A helical minibinder against a MerR family regulator

The target is a MerR family transcriptional regulator from Actinomycetes, and the sequence used here may represent just one domain of it.

Target sequence: MTRYVLARQAPVPLLTVAQFAAATGLNPHEVTRLVALGLLDAVAGSAGPVLPATQRARAARITRLRAGLGLNYTALGVVLDLLERIEQLQAALRAERSDRNGQWR

The site is largely helical. It offers a run of nonpolar side chains (Leu69, Leu71, Ala75, Val78, Val79, Leu82, Leu83, Ile86, Leu89 and Leu93) interspersed with polar ones such as Thr74, Arg85 and Gln90. Gly70, Leu71 and Asn72 form a short loop near one end. The starting binder has 71 residues and meets this surface with its first two helices.

Starting binder: SERREQARRLARAYSEFEPIVREAGGEAGEELFREYLDRLVDAQFSDADDEERRELREEFREHFDELIRRQ

Modelled complex:
């Protein structure tokens, strides 16, 4: 019986500010401001900052929170920090369950 | 006042996250969620003076607690 060859995980696509803005419905100035405020993560690219495509979900959350709650950027940062900490708690709980289930096997 | 109305709206919207937080993190998640109440008010109403912010924190907490109690 031959062993399985697992598919390699593809690299995360990187988007320029212009590409990211187009993909998220933000204008490029908003994207740049959110990066400067630390609300979106960008990395250095050869022609300027680029954003992982996974940041699109965070941008959508930012847009929804601002529209729904009427938050200024400082308050938005507080809510995003809270949500990040909740996600970390969820990940810890999932890891606990996976360790238990793995022992069954 | 306008800020009091805004604080009540914010408390209502914030309270709608509570079931999601409880499902995700149980009591630890609830504790974290409540820890952020004052920080949220202070950040959103940073233009208010200290006395008004204290009043807004009280309004926010009272309305939030009322909404959560009904859940």
């Amino acid at each position: 019986m031959t062993r399985y060859v697992l598919a390699r995980q593809a690299p995360v696509p990187l988007l320029t500010v212009a590409q990211f803005a187009a993909a998220t419905g933000l204008n490029p100035h908003e994207v740049t401001r959110l990066v400067a405020l630390g609300l979106l993560d960008a990395v250095a690219g050869s022609a300027g900052p680029v954003l992982p495509a996974t940041q699109r979900a965070r941008a959508a959350r930012i847009t929804r929170l601002r529209a729904g709650l009427g938050l200024n950027y400082t308050a938005l940062g507080v809510v995003l920090d809270l949500l990040e900490r909740i996600e970390q708690l969820q990940a810890a709980l999932r890891a606990e369950r996976s360790d238990r289930n793995g022992q069954w096997r | 006042s306008e800020r009091r109305e805004q604080a009540r709206r914010l408390a209502r919207a914030y309270s709608e996250f509570e079931p999601i937080v409880r499902e995700a993190g149980g009591e630890a998640g609830e504790e974290l969620f409540r820890e952020y109440l004052d920080r949220l008010v202070d950040a959103q109403f940073s233009d208010a003076d200290d006395e008004e912010r204290r009043e807004l924190r009280e309004e926010f907490r009272e309305h939030f607690d009322e909404l959560i109690r009904r859940q």

All structures and binding effects described here are computed predictions, and none is a measurement. Each variant is compared with the parent, meaning the best design up to that point. Every swap is in the binder; residues named below with numbers up to 46 are the binder's, and those from 69 upward are the target's.

1. Leu40→Pro replaces a leucine in the binder's second helix that rests against the target's Ala75. The variant comes out far behind in the prediction and is dropped. No reliable bound arrangement emerges for it. Proline lacks the amide hydrogen that a helix needs for its backbone hydrogen bonds, so it probably distorts this segment as well as removing a nonpolar contact.

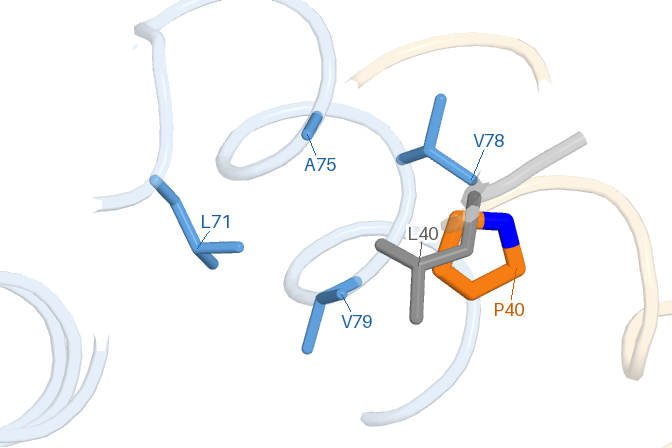
Leu40→Pro beside target Leu71, Ala75, Val78 and Val79, with the old side chain gray, the new one orange and the target's residues blue. Throughout, dashed lines are the polar contacts of just the one model drawn; only those that persist from model to model count as bonds in the text.

2. Gln6→His alters a position in the first helix that has no consistent contact with the target. Predicted binding is essentially unchanged, and the parent stays. The histidine forms a hydrogen bond to the backbone of Leu69 and lies against Gly70. These additions bring no evident gain, perhaps because a hydrogen bond at the edge of an interface mostly replaces one to water.

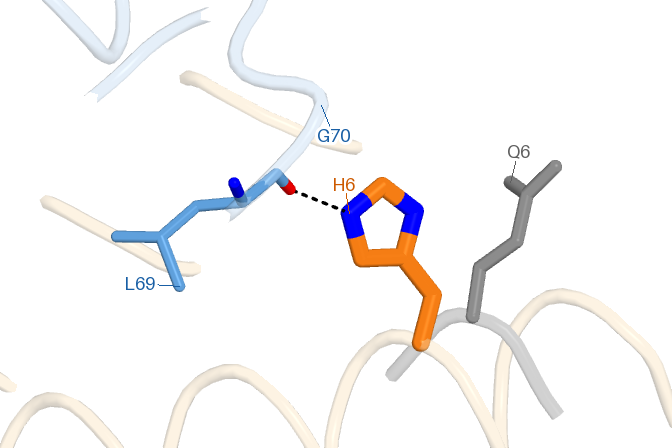
Gln6→His with target Leu69 and Gly70.

3. Leu32→Glu puts an acid in the second helix, where leucine touches the target's Leu82 and Arg85. Predicted affinity increases, and this variant becomes the parent. The glutamate gives up Leu82 but stays alongside Arg85 and forms a salt bridge with it, the likely source of the gain. Other contacts shift too: Gln6 now hydrogen-bonds to the backbone of Leu69 and Gly70, and Phe17 reaches Ile86, while Tyr36 loses its contact with Val78 and its hydrogen bonds to Asp81 and Arg85.

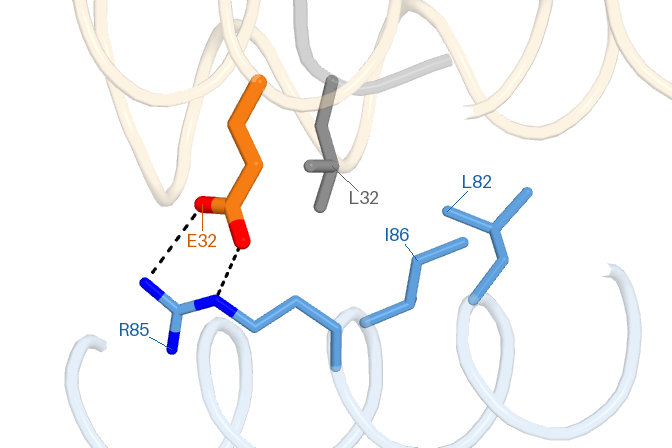
Leu32→Glu with target Leu82, Arg85 and Ile86.

4. Gln6→His is tried on the new parent, in which the glutamine bonds to the backbone of both Leu69 and Gly70. The predicted effect is neutral, so the swap is not kept. Histidine retains the bond to Leu69 and trades the other for a nonbonded contact with Gly70. In this setting, the two side chains seem to serve about equally well.

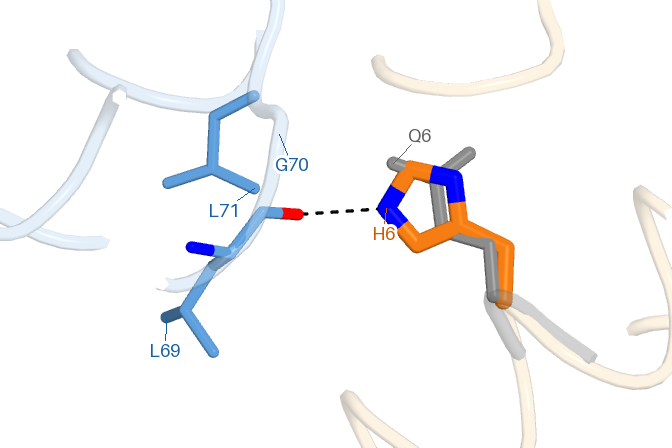
Gln6→His with target Leu69, Gly70 and Leu71.

5. Ser46→Ala removes a hydroxyl from a binder loop residue that only grazes the target's Asn72. The variant comes out level with the parent in the prediction and is set aside. Alanine makes no lasting contact, which suggests that the serine's glancing one contributes little.

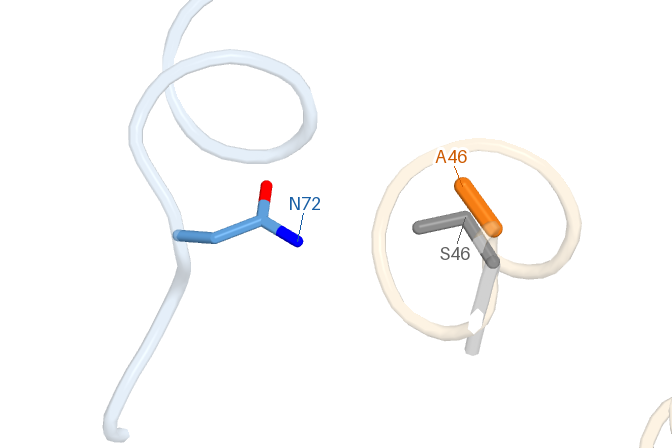
Ser46→Ala with target Asn72.

6. Glu32→Gly strips away the side chain that lies along the target's Arg85 and pairs with its charge. The modelled interaction gets weaker, and Glu32 stays. Glycine has no regular contact with the target, and the contacts of Val21 with Ile86 and of Arg39 with Val78 also disappear. Glutamate thus outperforms both leucine and glycine here, consistent with a useful salt bridge, although glycine's poor helix-forming tendency may add to the loss.

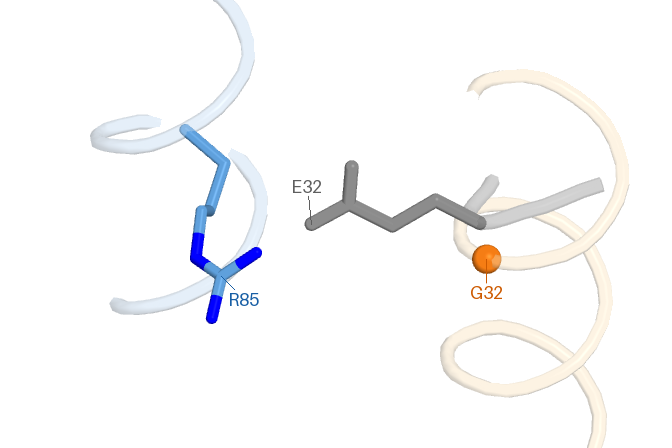
Glu32→Gly with target Arg85.

7. Leu10→Val shortens a first-helix side chain that sits against the target's Leu69. Predicted binding is weaker, so the parent keeps its leucine. Valine still touches Leu69, and the pattern of contacts alone does not explain the decline. The shorter residue may fit less snugly, and its branching at the β-carbon is less suited to a helix.

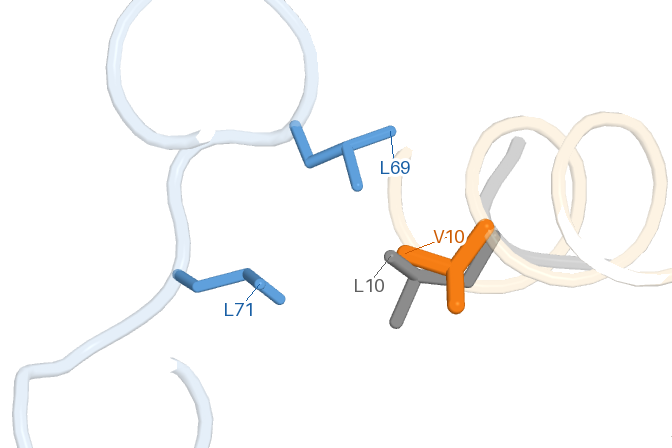
Leu10→Val with target Leu69 and Leu71.

8. Tyr14→Asp exchanges a first-helix aromatic ring, in contact with the target's Val79 and Leu82, for a short acid. Predicted affinity decreases sharply, and the swap is discarded. The model cannot place this variant on the target with confidence. A plausible reason is that aspartate leaves the nonpolar patch uncovered and sets a charge beside residues that cannot compensate for the water it would shed.

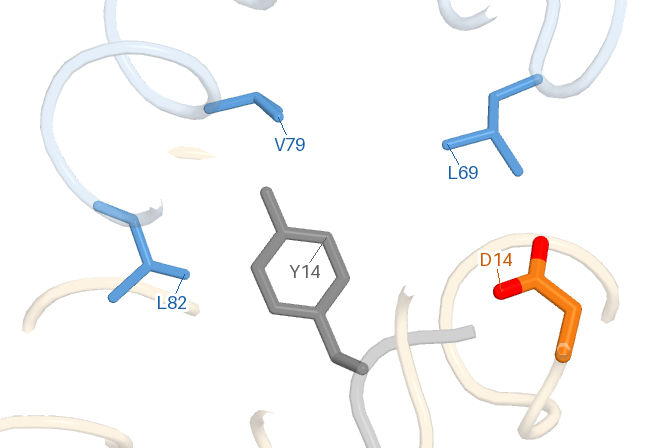
Tyr14→Asp, overlaid on the parent's pose, with target Leu69, Val79 and Leu82.

9. Phe17→Leu puts a smaller aliphatic side chain in the first helix, where the ring meets the target's Leu83 and Ile86. This variant comes out ahead in the prediction and takes over as parent, carrying Glu32 with it. Leucine keeps both partners, and the only contact lost is that of Arg39 with Val78. With no new contact to account for the gain, one possibility is that leucine fits between these aliphatic residues more comfortably than a flat ring does.

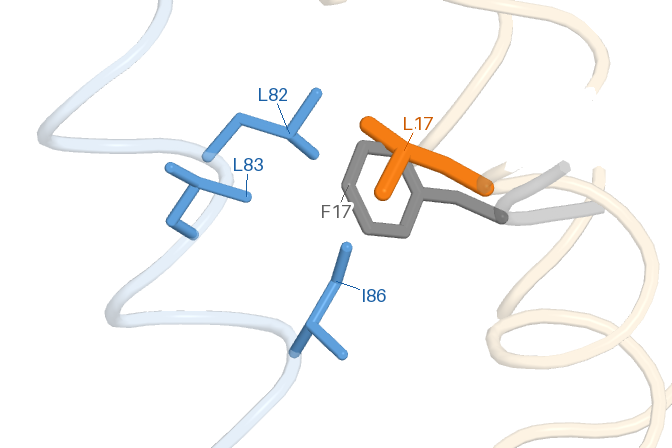
Phe17→Leu with target Leu82, Leu83 and Ile86.

10. Tyr36→Ile changes a second-helix residue that now lies against the target's Asp81 and Leu82. The predicted effect is strongly negative, and the parent is retained. Isoleucine keeps only Leu82. Elsewhere, Leu17 loses Leu83, while Tyr14 gains Leu69 and Val79, and Glu23 gains Leu93. These scattered changes suggest that the binder sits somewhat differently, but they do not explain so large a decline.

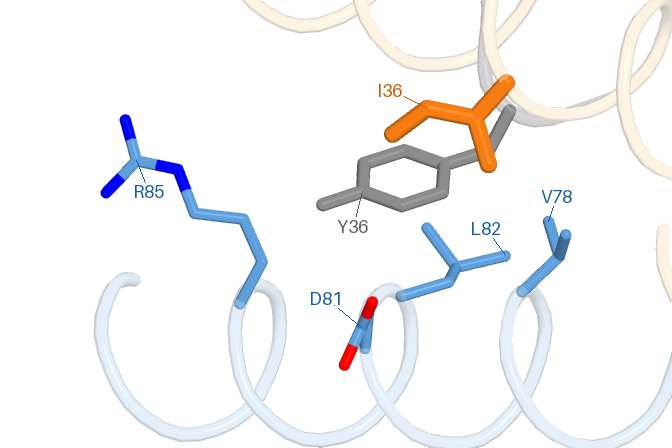
Tyr36→Ile with target Val78, Asp81, Leu82 and Arg85.

11. Gln44→Ser shortens a second-helix residue with several ties to the target's loop. The glutamine hydrogen-bonds to the backbone of Gly70 and Asn72, touches Leu71 and Ala75, and bonds to Asn72 through its own backbone as well. Predicted affinity decreases, and Gln44 remains. Serine merely brushes Asn72 and Ala75, and Gln6 loses its bond to Gly70. New contacts of Tyr14 with Val79 and of Arg39 with Val78 do not make up the difference. Serine is polar, but probably too short to reach the backbone groups that the glutamine amide engages.

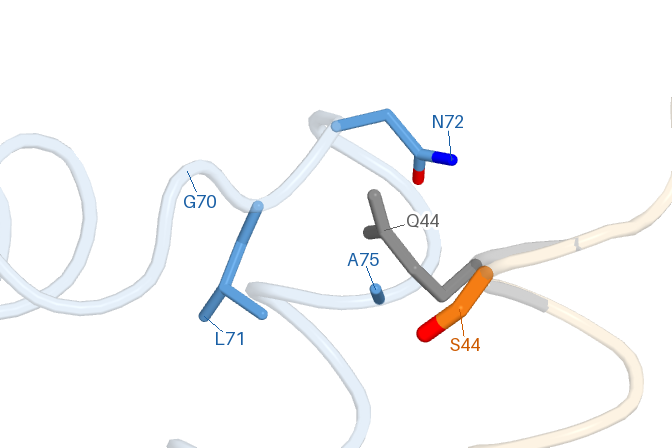
Gln44→Ser with target Gly70, Leu71, Asn72 and Ala75.

12. Gln6→His and Tyr36→Thr are made together. In the parent, the glutamine bonds to the backbone of Leu69 and Gly70, and the tyrosine touches Asp81 and Leu82. The modelled interaction gets stronger, and both swaps join Leu17 and Glu32 in the new parent. His6 bonds to the Leu69 backbone and leans on Gly70, Thr36 only skims Val78 and Leu82, and Leu40 loses a contact with Val79. The contacts offer no clear reason for the gain. His6 was neutral in earlier parents, but Thr36 is never tested as a single swap, so the credit belongs to the pair. Since threonine and isoleucine are both β-branched and smaller than tyrosine, neither property alone explains variant 10.

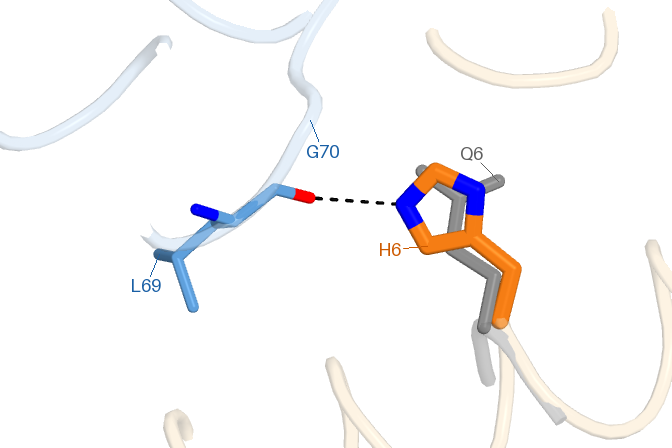
Gln6→His, one of this variant's two swaps, with target Leu69 and Gly70.

13. Ala43→Ser adds a hydroxyl to a second-helix residue that nestles against the target's Thr74 and Ala75 and bonds to Asn72 through its backbone. Predicted binding is much weaker, and the swap is rejected. The variant has no dependable bound pose. So large a response to one added oxygen suggests a close-fitting spot, with little room for the hydroxyl or no partner for it.

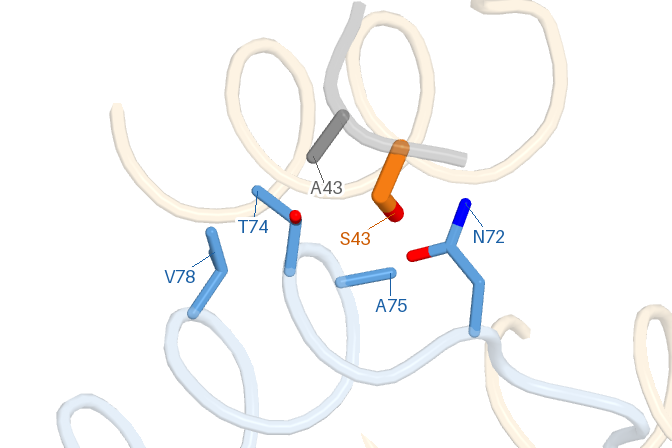
Ala43→Ser, overlaid on the parent's pose, with target Asn72, Thr74, Ala75 and Val78.

14. His6→Gln and Leu17→Phe restore two starting residues. The parent's histidine bonds to the Leu69 backbone and touches Gly70, and its leucine touches Leu83 and Ile86. The pair comes out far behind in the prediction, leaving the parent unchanged. Gln6 bonds to the backbone of Leu69 and Gly70, and Phe17 keeps both of leucine's partners. Farther along the helix, Ile20 gains Gln90, Glu23 gains Leu93, and Ala24 moves from Gln90 to Leu93. The bulkier ring may displace the helix, in keeping with variant 9, but the two swaps cannot be separated here. The result also cautions against assuming that Thr36 helps regardless of its surroundings.

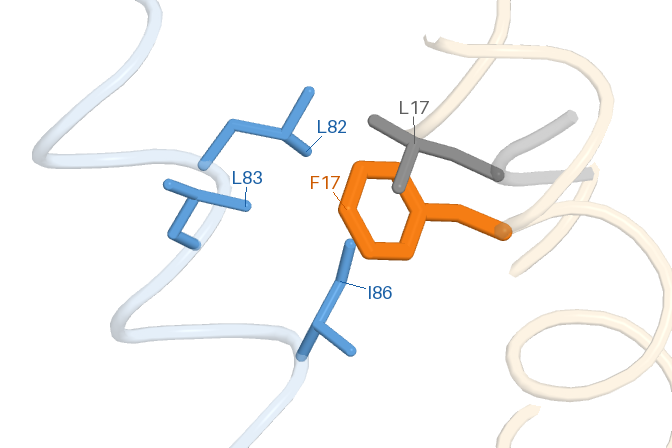
Leu17→Phe, one of this variant's two swaps, with target Leu82, Leu83 and Ile86.

15. Gly29→Tyr and Ala43→Leu enlarge two second-helix residues. The glycine has no persistent target contact, whereas the alanine touches Thr74 and Ala75 and makes a backbone bond to Asn72. The predicted effect is large and negative, so neither swap is carried forward. Tyr29 reaches Arg85 and Leu89, Leu43 keeps alanine's contacts, and Ile20 gains Gln90. However, Glu32 no longer lies closely along Arg85, Gln44 loses Ala75, and Ala24 loses Gln90. The added bulk may push neighbouring residues away from their partners, and either swap could be responsible.

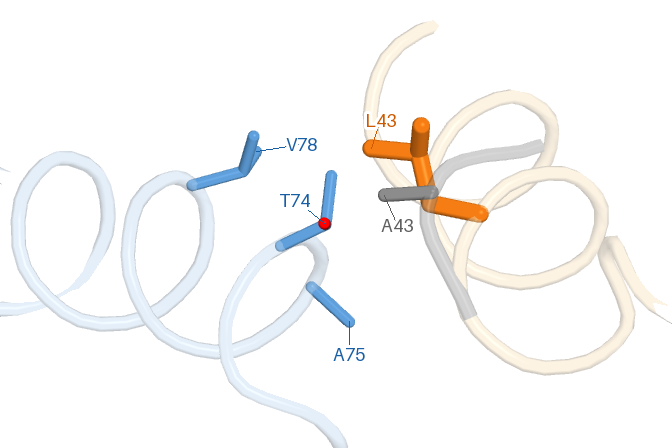
Ala43→Leu, one of this variant's two swaps, with target Thr74, Ala75 and Val78.

16. Ala43→Gln places a long polar side chain where alanine meets Thr74 and Ala75 and bonds through its backbone to Asn72. The modelled interaction gets much weaker, and Ala43 stays. No convincing complex is obtained. Every variant with a larger residue here, whether polar or nonpolar, has fared far worse in the prediction. Limited space is the simplest reading, though the leucine came with a second swap.

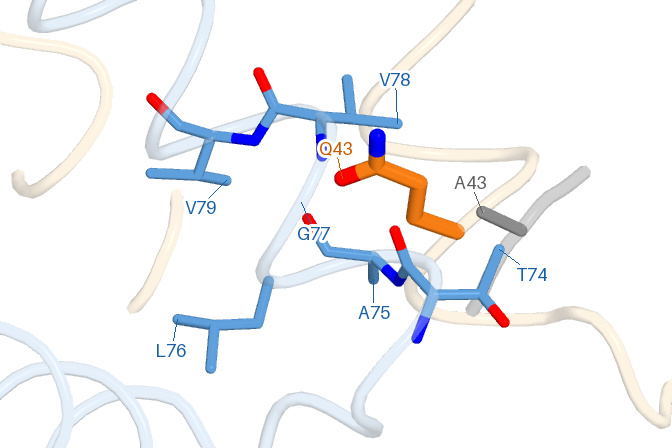
Ala43→Gln, overlaid on the parent's pose, with target Thr74, Ala75, Leu76, Gly77, Val78 and Val79.

17. Ala24→Val and Phe33→Ile change one residue in each contacting helix. The alanine sits against the target's Leu89 and Gln90, and the phenylalanine against Leu82. Predicted affinity decreases steeply, and both swaps are dropped. The binder's placement becomes uncertain. Valine may crowd a close approach, isoleucine may leave a gap where the ring was, and both are β-branched residues in helices, but the blame cannot be divided between them.

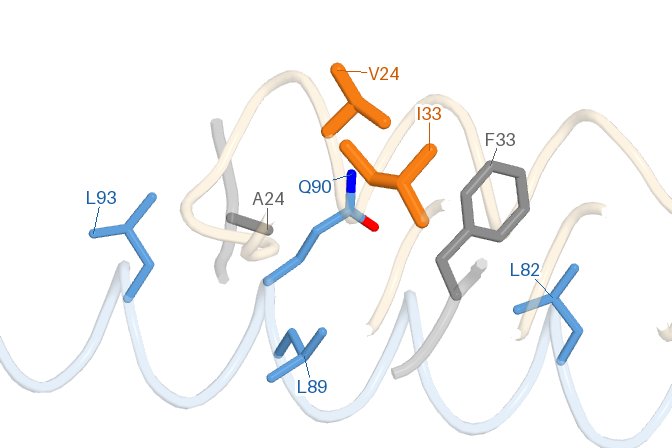
Ala24→Val and Phe33→Ile, overlaid on the parent's pose, with target Leu82, Leu89, Gln90 and Leu93.

18. Leu10→Phe and Leu40→Ile replace the leucines that touch the target's Leu69 and Ala75, respectively. Predicted binding is far weaker, and the parent stands. The model finds no trustworthy pose. Both positions remain nonpolar, which suggests that shape matters at one or both. That agrees with the preference for leucine over valine at position 10, without showing which swap does the damage here.

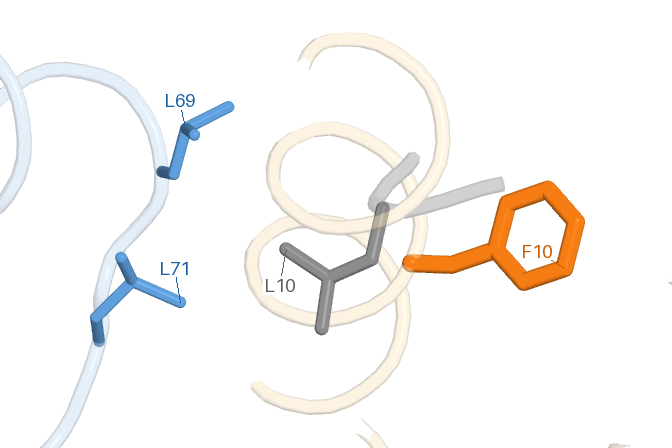
Leu10→Phe, one of this variant's two swaps, overlaid on the parent's pose, with target Leu69 and Leu71.

19. Gln44→Val puts a branched nonpolar residue in place of the glutamine that bonds to Gly70 and Asn72 and touches Leu71 and Ala75. The variant falls far behind in the prediction and is not adopted. It yields no well-defined complex. Like serine, valine lacks glutamine's reach, and its side chain cannot form hydrogen bonds at all, which may be why the predicted loss is greater.

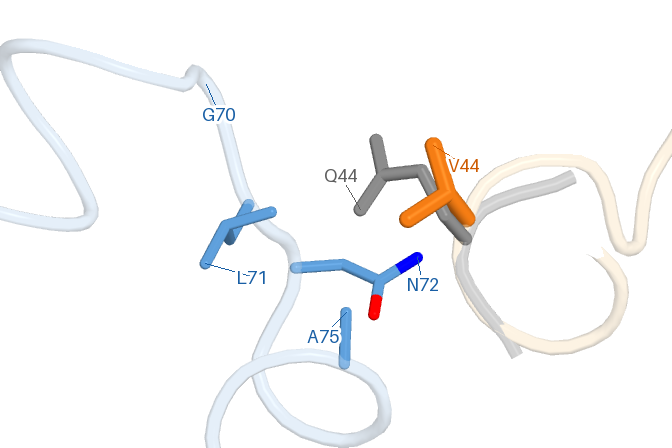
Gln44→Val with target Gly70, Leu71, Asn72 and Ala75.

The best design overall is variant 12, which differs from the start by Gln6→His, Phe17→Leu, Leu32→Glu and Tyr36→Thr. Its predicted binding is much stronger than that of the starting binder, and its interface is modelled with confidence.

Final binder: SERREHARRLARAYSELEPIVREAGGEAGEEEFRETLDRLVDAQFSDADDEERRELREEFREHFDELIRRQ

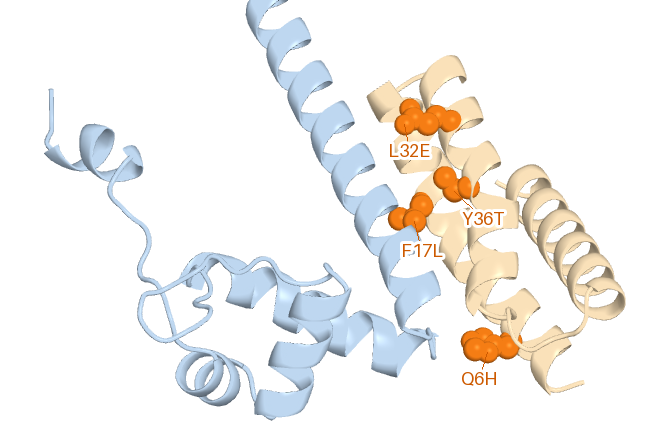
The whole final complex, with the target pale blue, the binder pale orange and the side chains that differ from the start shown as orange spheres.

For this target, the predictions favor a closely fitted nonpolar face with a polar anchor at the loop and another at Arg85. On the binder's first helix, Leu10 and Ala13 cover the target's Leu69, Tyr14 covers Leu82, Leu17 meets Leu83 and Ile86, Val21 meets Ile86, and Ala24 approaches Leu89 and Gln90. On the second, Phe33 adds to the cover of Leu82, and Leu40 rests on Ala75. Leucine is preferred to valine at position 10 and to phenylalanine at position 17. The side-chain needs of positions 13 and 21 are untested, and positions 24 and 33 were changed only together.

At the polar anchors, the predictions favor glutamate at binder position 32, opposite the target's Arg85, and glutamine at position 44, long enough to hydrogen-bond to the backbone of Gly70 and Asn72. Next to that glutamine, position 43 does best as alanine, against Thr74 and Ala75. Position 46 accepts serine or alanine. Position 6 accepts glutamine or histidine in the earlier parents, and Thr36 is best kept with His6 and Leu17, the setting in which it appears favorable.

The predictions argue against proline at binder position 40, aspartate at 14, glycine at 32, isoleucine at 36, a larger residue at 43, and a short or nonpolar residue at 44. Added contacts are no guarantee of stronger predicted binding, and the favored design gains its advantage while making three of its side chains smaller or more polar.